# Tuning an antibody Fv against a DUF309 protein

The target is a DUF309 domain-containing protein from Acidobacteriota.

Target (residues written without a prefix): MNDSEFVRAVERCEFPKESFHHRDHIRLAWIYLRQCDRGEAERRMADTIRRFAAHHGVTDKYHETITLAWMRLVAHALAQAPDAALQDLVGRVPSLLDKNAIAEYYSDAVLQSDAAKSAWAEPDKRPLP

Starting binder (heavy chain H:, light chain L:, each numbered sequentially): VH: EVQLVESGGGLVQPGGSLRLSCAASEFSVDEFRMSWVRQAPGKGLEWVSVIDGVGKTYYADSVKGRFTISRDNSKNTLYLQMNSLRAEDTGVYYCARGATSAIAYWGQGTLVTVSS VL: DIQMTQSPSSLSASVGDRVTITCQASQDVSKLLNWYQQKPGKAPKLLIFDATNLLTGVPSRFSASGSGTDFTFTISSLQPEDIATYYCHQGYNSVSTFGQGTRLEIK

All structures and binding effects here are model predictions, not experimental findings.

## Trial 1: V to L at position H:54, N to L at position L:53

H:V54, in CDR-H2, grazes Q35 and R44, while L:N53, in CDR-L2, rests against H76. Are these swaps harmful or helpful?

Prediction: Very harmful, apparently. The variant cannot be placed reliably on the target, so neither swap can be singled out. The starting design remains the parent sequence.

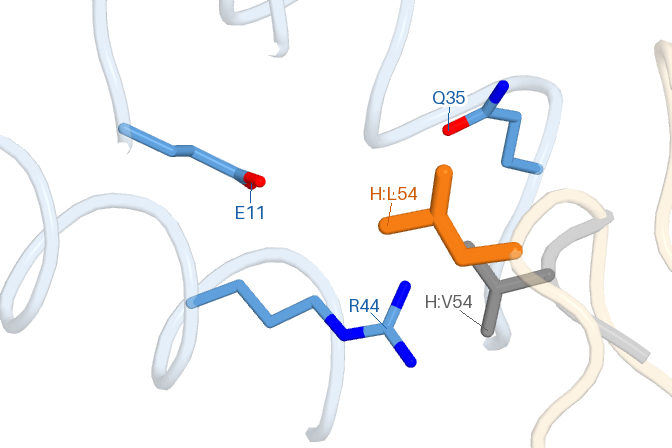
V to L at position H:54 near E11, Q35 and R44, with the old side chain gray, the new one orange and target residues blue. Each close-up shows one of several predicted models, with close polar atoms joined by dashes; some don't hold up in repeat predictions, and the text doesn't count them.

## Trial 2: A to D at position H:104

H:A104, in CDR-H3, only brushes P82. How does this variant stack up against the parent sequence on binding?

Prediction: Ahead of it, and the swap is kept. H:D104 settles against P82, while H:Y105 stops packing against P82 and D83. The longer side chain may reach the proline better, though this trade does not fully explain the gain.

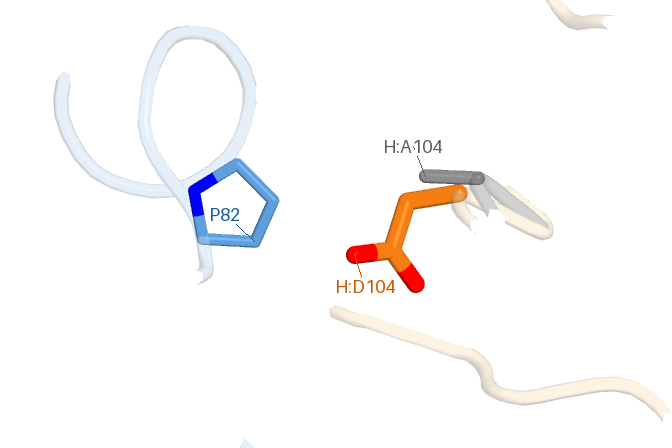
A to D at position H:104 beside P82.

## Trial 3: T to Q at position H:100

H:T100, in CDR-H3, nestles against L33, A75 and L78 and forms backbone hydrogen bonds with L33 and R38. Does glutamine make the binder bind better?

Prediction: No, it binds far worse, and the swap is dropped. No dependable pose emerges. This mostly nonpolar spot probably suits compact threonine better than a long polar side chain.

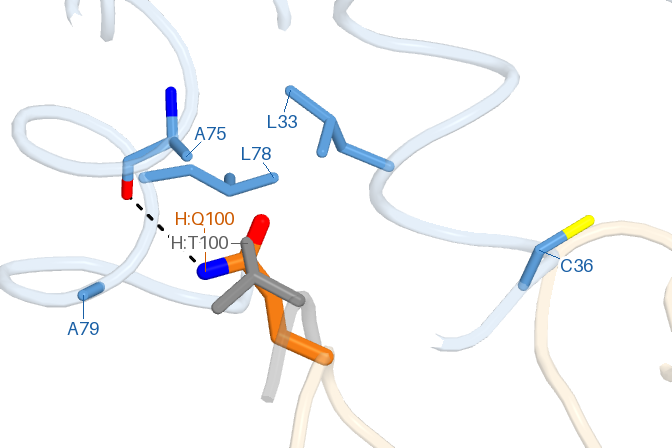
T to Q at position H:100 among L33, A75 and L78.

## Trial 4: A to V at position H:99, K to Y at position L:31

H:A99, in CDR-H3, lightly touches L33, L78 and P82. L:K31, in CDR-L1, skims L128. Would the variant be a stronger or a weaker candidate?

Prediction: Stronger, it seems, and both swaps carry forward. H:V99 presses against L78 and P82. L:Y31 lies against R38 and R72 and hydrogen-bonds to R38, although L:S94 loses a backbone bond to D37. Valine plausibly fills nonpolar space, and a ring may suit two arginines better than lysine's positive charge. Either or both could account for the gain.

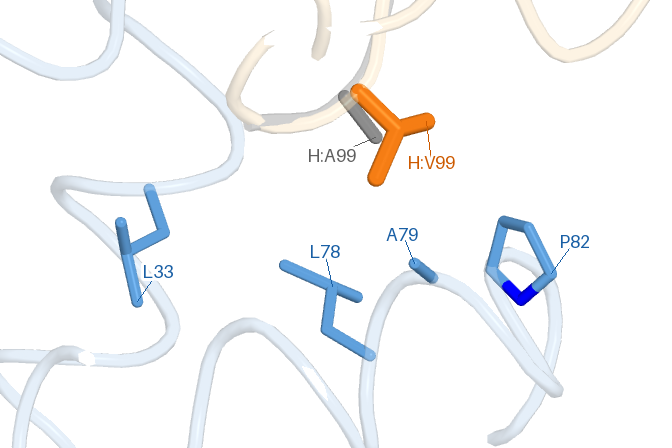
A to V at position H:99 near L33, L78 and P82.

## Trial 5: V to I at position H:54, Y to S at position L:31

H:V54 sits loosely by Q35 and R44, and L:Y31 engages R38 and R72. With these swaps, how would the binder fare?

Prediction: Likely worse than the parent sequence, which stands. H:I54 remains marginal and L:S31 makes no lasting contact, though L:S94 regains its backbone bond to D37. Serine's short reach is the likelier cause, but it is not tested alone.

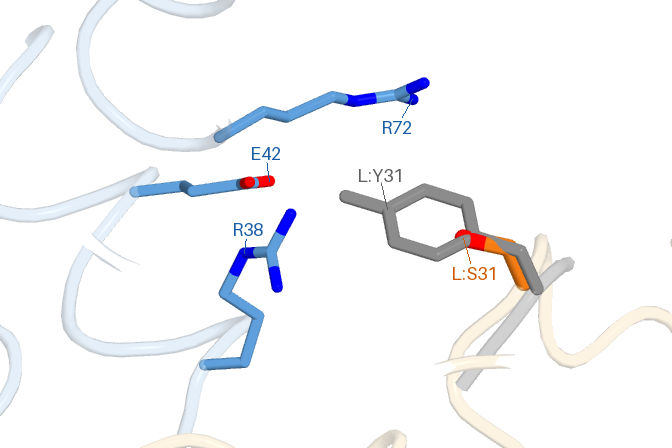
Y to S at position L:31 near R38, E42 and R72.

## Trial 6: V to D at position H:54, Y to F at position L:31

H:V54 has its faint contacts with Q35 and R44, while L:Y31 both touches and hydrogen-bonds to R38. Is this pair harmful or helpful?

Prediction: Very harmful, apparently, so neither is kept. The pose becomes uncertain. Phenylalanine lacks tyrosine's hydrogen-bonding hydroxyl, but the new charge in CDR-H2 could equally be responsible.

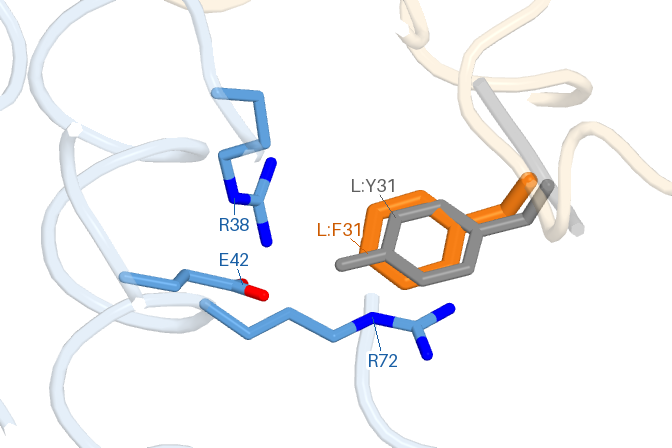
Y to F at position L:31 near R38, E42 and R72, overlaid on the parent sequence's pose.

## Trial 7: T to Q at position H:100

Now alongside H:V99 and L:Y31, H:T100 still contacts L33, A75 and L78. How does glutamine stack up in this setting?

Prediction: Far behind, and it is dropped again. H:Q100 touches L33, R38 and A75 but loses L78 and the backbone bond to L33. The H:R33 backbone bond to R34 also goes, as does packing of H:D104 against P82 and L:Y31 against R38. The extra length seems to unseat neighboring loops.

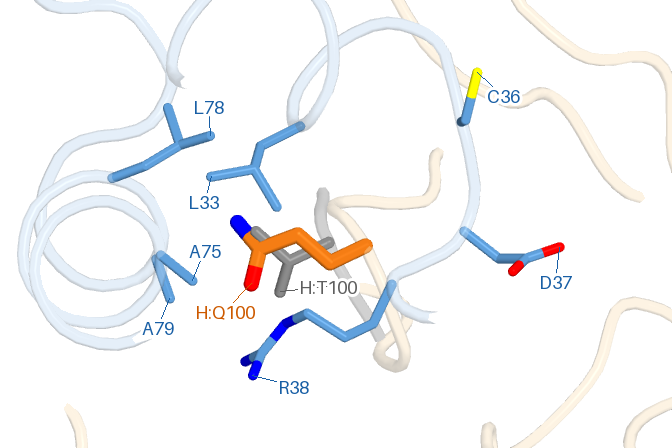
T to Q at position H:100 among L33, R38, A75 and L78.

## Trial 8: G to K at position H:53, D to W at position H:104

H:G53, in CDR-H2, forms a backbone hydrogen bond with Q35. H:D104 touches P82, close to the like charge of D83. Do these swaps improve binding?

Prediction: No, it binds far worse, and both are discarded. The model finds no convincing arrangement. Either bulky side chain might crowd the interface, particularly one replacing a glycine so near the target's backbone.

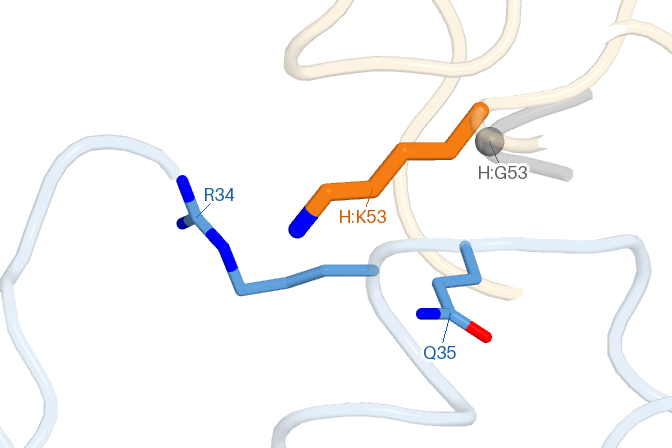
G to K at position H:53 beside R34 and Q35.

## Trial 9: R to W at position H:97, V to E at position H:99

In CDR-H3, H:R97 forms a salt bridge with D83, and H:V99 leans on L78 and P82. Would the variant be stronger or weaker?

Prediction: Much weaker, it seems, and the parent sequence stays. Its placement is unresolved. Tryptophan cannot make the salt bridge, and glutamate brings charge to a nonpolar patch. Either could be costly.

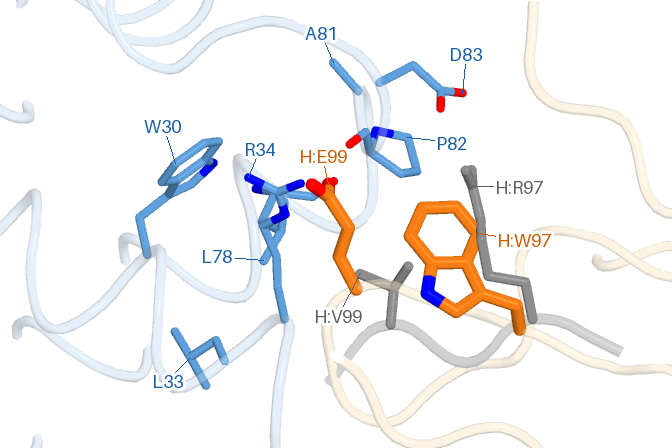
R to W at position H:97 and V to E at position H:99 near L78, P82 and D83, overlaid on the parent sequence's pose.

## Trial 10: V to A at position H:99, N to D at position L:53

H:V99 covers L78 and P82, while L:N53 touches and hydrogen-bonds to H76. How would a binder with these swaps fare?

Prediction: Likely far worse, so neither carries forward. No trustworthy pose results. Earlier designs dock with H:A99, which casts suspicion on the aspartate, but the effects are not separated.

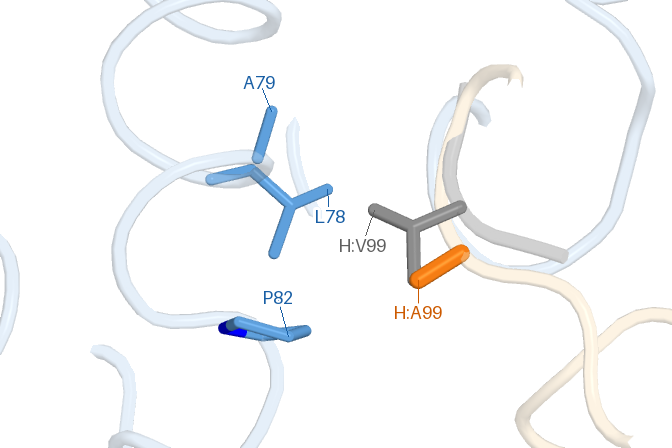
V to A at position H:99 near L78, A79 and P82.

## Trial 11: A to I at position H:102, T to I at position L:56

H:A102, in CDR-H3, has no stable target contact. L:T56, in CDR-L2, hydrogen-bonds to Q80 through both backbone and side chain. Are two isoleucines harmful or helpful?

Prediction: Helpful, apparently, and both join the parent sequence. H:I102 reaches A79. L:I56 keeps the backbone bond and trades the other for packing against Q80. H:V99 also gains contact with R34, and L:S94 adds packing and a backbone bond to D37. Greater nonpolar coverage probably helps, though each swap's share is unknown.

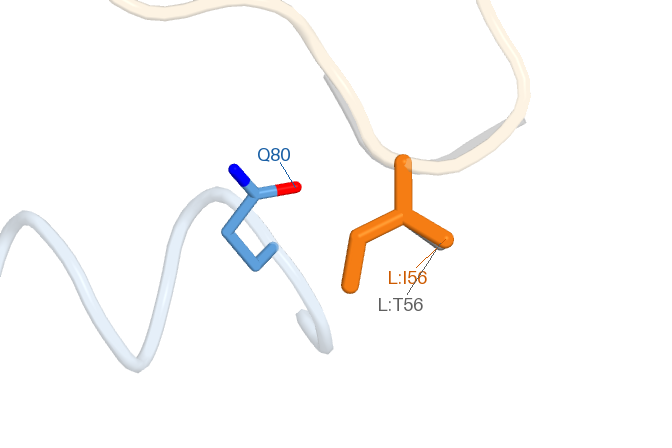
T to I at position L:56 beside Q80.

## Trial 12: F to D at position H:32

H:F32, in CDR-H1, lies against R34. How does the aspartate variant stack up against the parent sequence?

Prediction: Far behind it, and the swap is dropped. H:D32 forms a salt bridge with R34, and H:D52 gains one with R44. However, H:E31 loses its bridge to R34, H:V99 loses contact with it, and the positive H:R97 ends up nearby. H:R33 also loses its bond to C36. New charge pairs seemingly cannot replace the ring and the contacts around it.

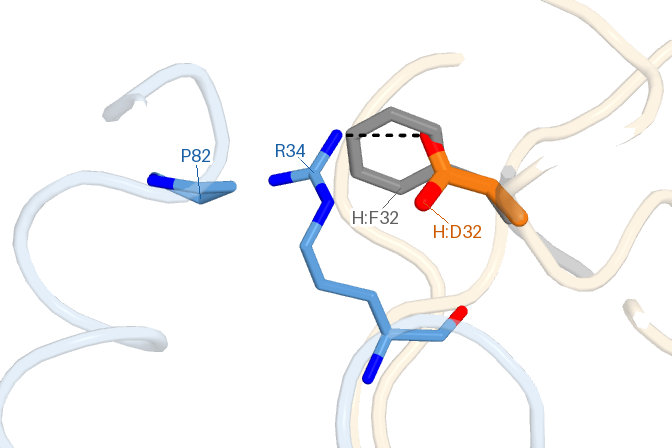
F to D at position H:32 near R34 and P82.

## Trial 13: D to A at position L:50

L:D50, in CDR-L2, forms a salt bridge with R38. Does alanine make the binder bind better?

Prediction: No, it binds worse, so the aspartate stays. L:A50 makes no consistent target contact, suggesting that the salt bridge contributes.

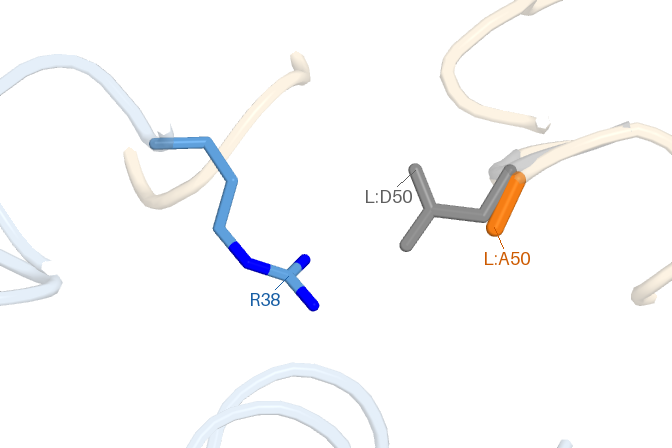
D to A at position L:50 beside R38.

## Trial 14: F to D at position H:32, G to N at position H:53

H:F32 rests on R34, and H:G53 bonds to the backbone of Q35. Would this variant be stronger or weaker?

Prediction: Much weaker, it seems, and both swaps are discarded. The complex cannot be modelled with confidence. H:D32 is already damaging alone, so the asparagine's effect is unclear.

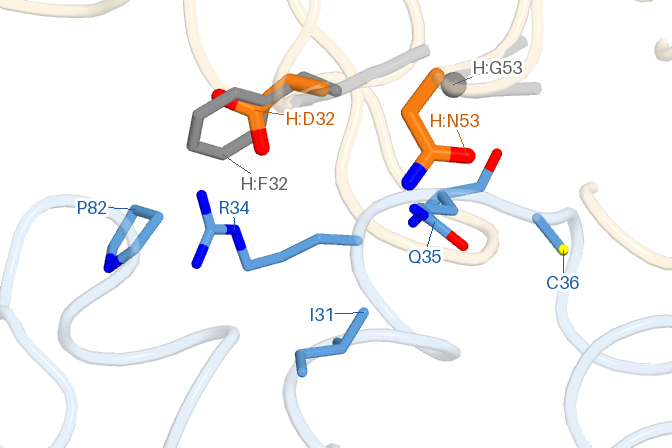
F to D at position H:32 and G to N at position H:53 near R34 and Q35, overlaid on the parent sequence's pose.

## The resulting design

The best design comes from trial 11 and carries H:V99, H:I102, H:D104, L:Y31 and L:I56. It is predicted to bind far better than the start, with a confidently modelled interface.

Final binder: VH: EVQLVESGGGLVQPGGSLRLSCAASEFSVDEFRMSWVRQAPGKGLEWVSVIDGVGKTYYADSVKGRFTISRDNSKNTLYLQMNSLRAEDTGVYYCARGVTSIIDYWGQGTLVTVSS VL: DIQMTQSPSSLSASVGDRVTITCQASQDVSYLLNWYQQKPGKAPKLLIFDATNLLIGVPSRFSASGSGTDFTFTISSLQPEDIATYYCHQGYNSVSTFGQGTRLEIK

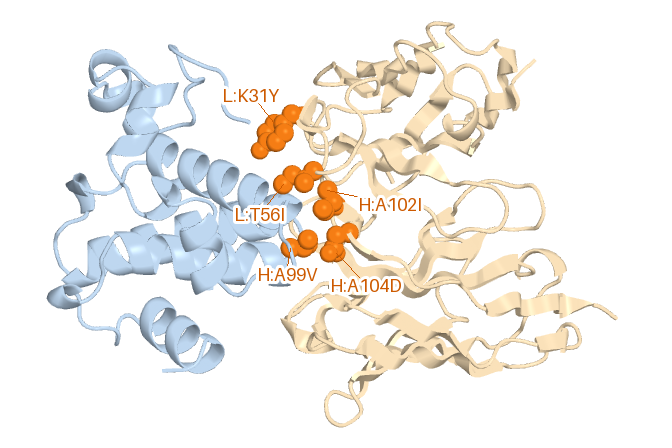
The whole final complex, with the target pale blue, the binder pale orange and changed side chains as orange spheres.

## What this target wants

Along L33 to R38, the predictions favor aromatic packing combined with well-placed charge: H:F32 and H:E31 at R34, and L:Y31 and L:D50 at R38. H:R33, H:G53 and H:T100 supply backbone hydrogen bonds to this stretch.

From A75 to P82, they favor compact or branched side chains: H:T100, H:V99, H:I102 and L:I56, though the last three are supported only by paired swaps. H:D104 helps beside P82. The favored design also retains L:N53 and L:F49 against H76, and H:R97 paired with D83.

The clearest things to avoid are glutamine at H:100, aspartate at H:32 and removing the acid at L:50. Swaps at H:53, H:54, H:97 and L:53 appear only in losing pairs, so they call for caution without being individually ruled out.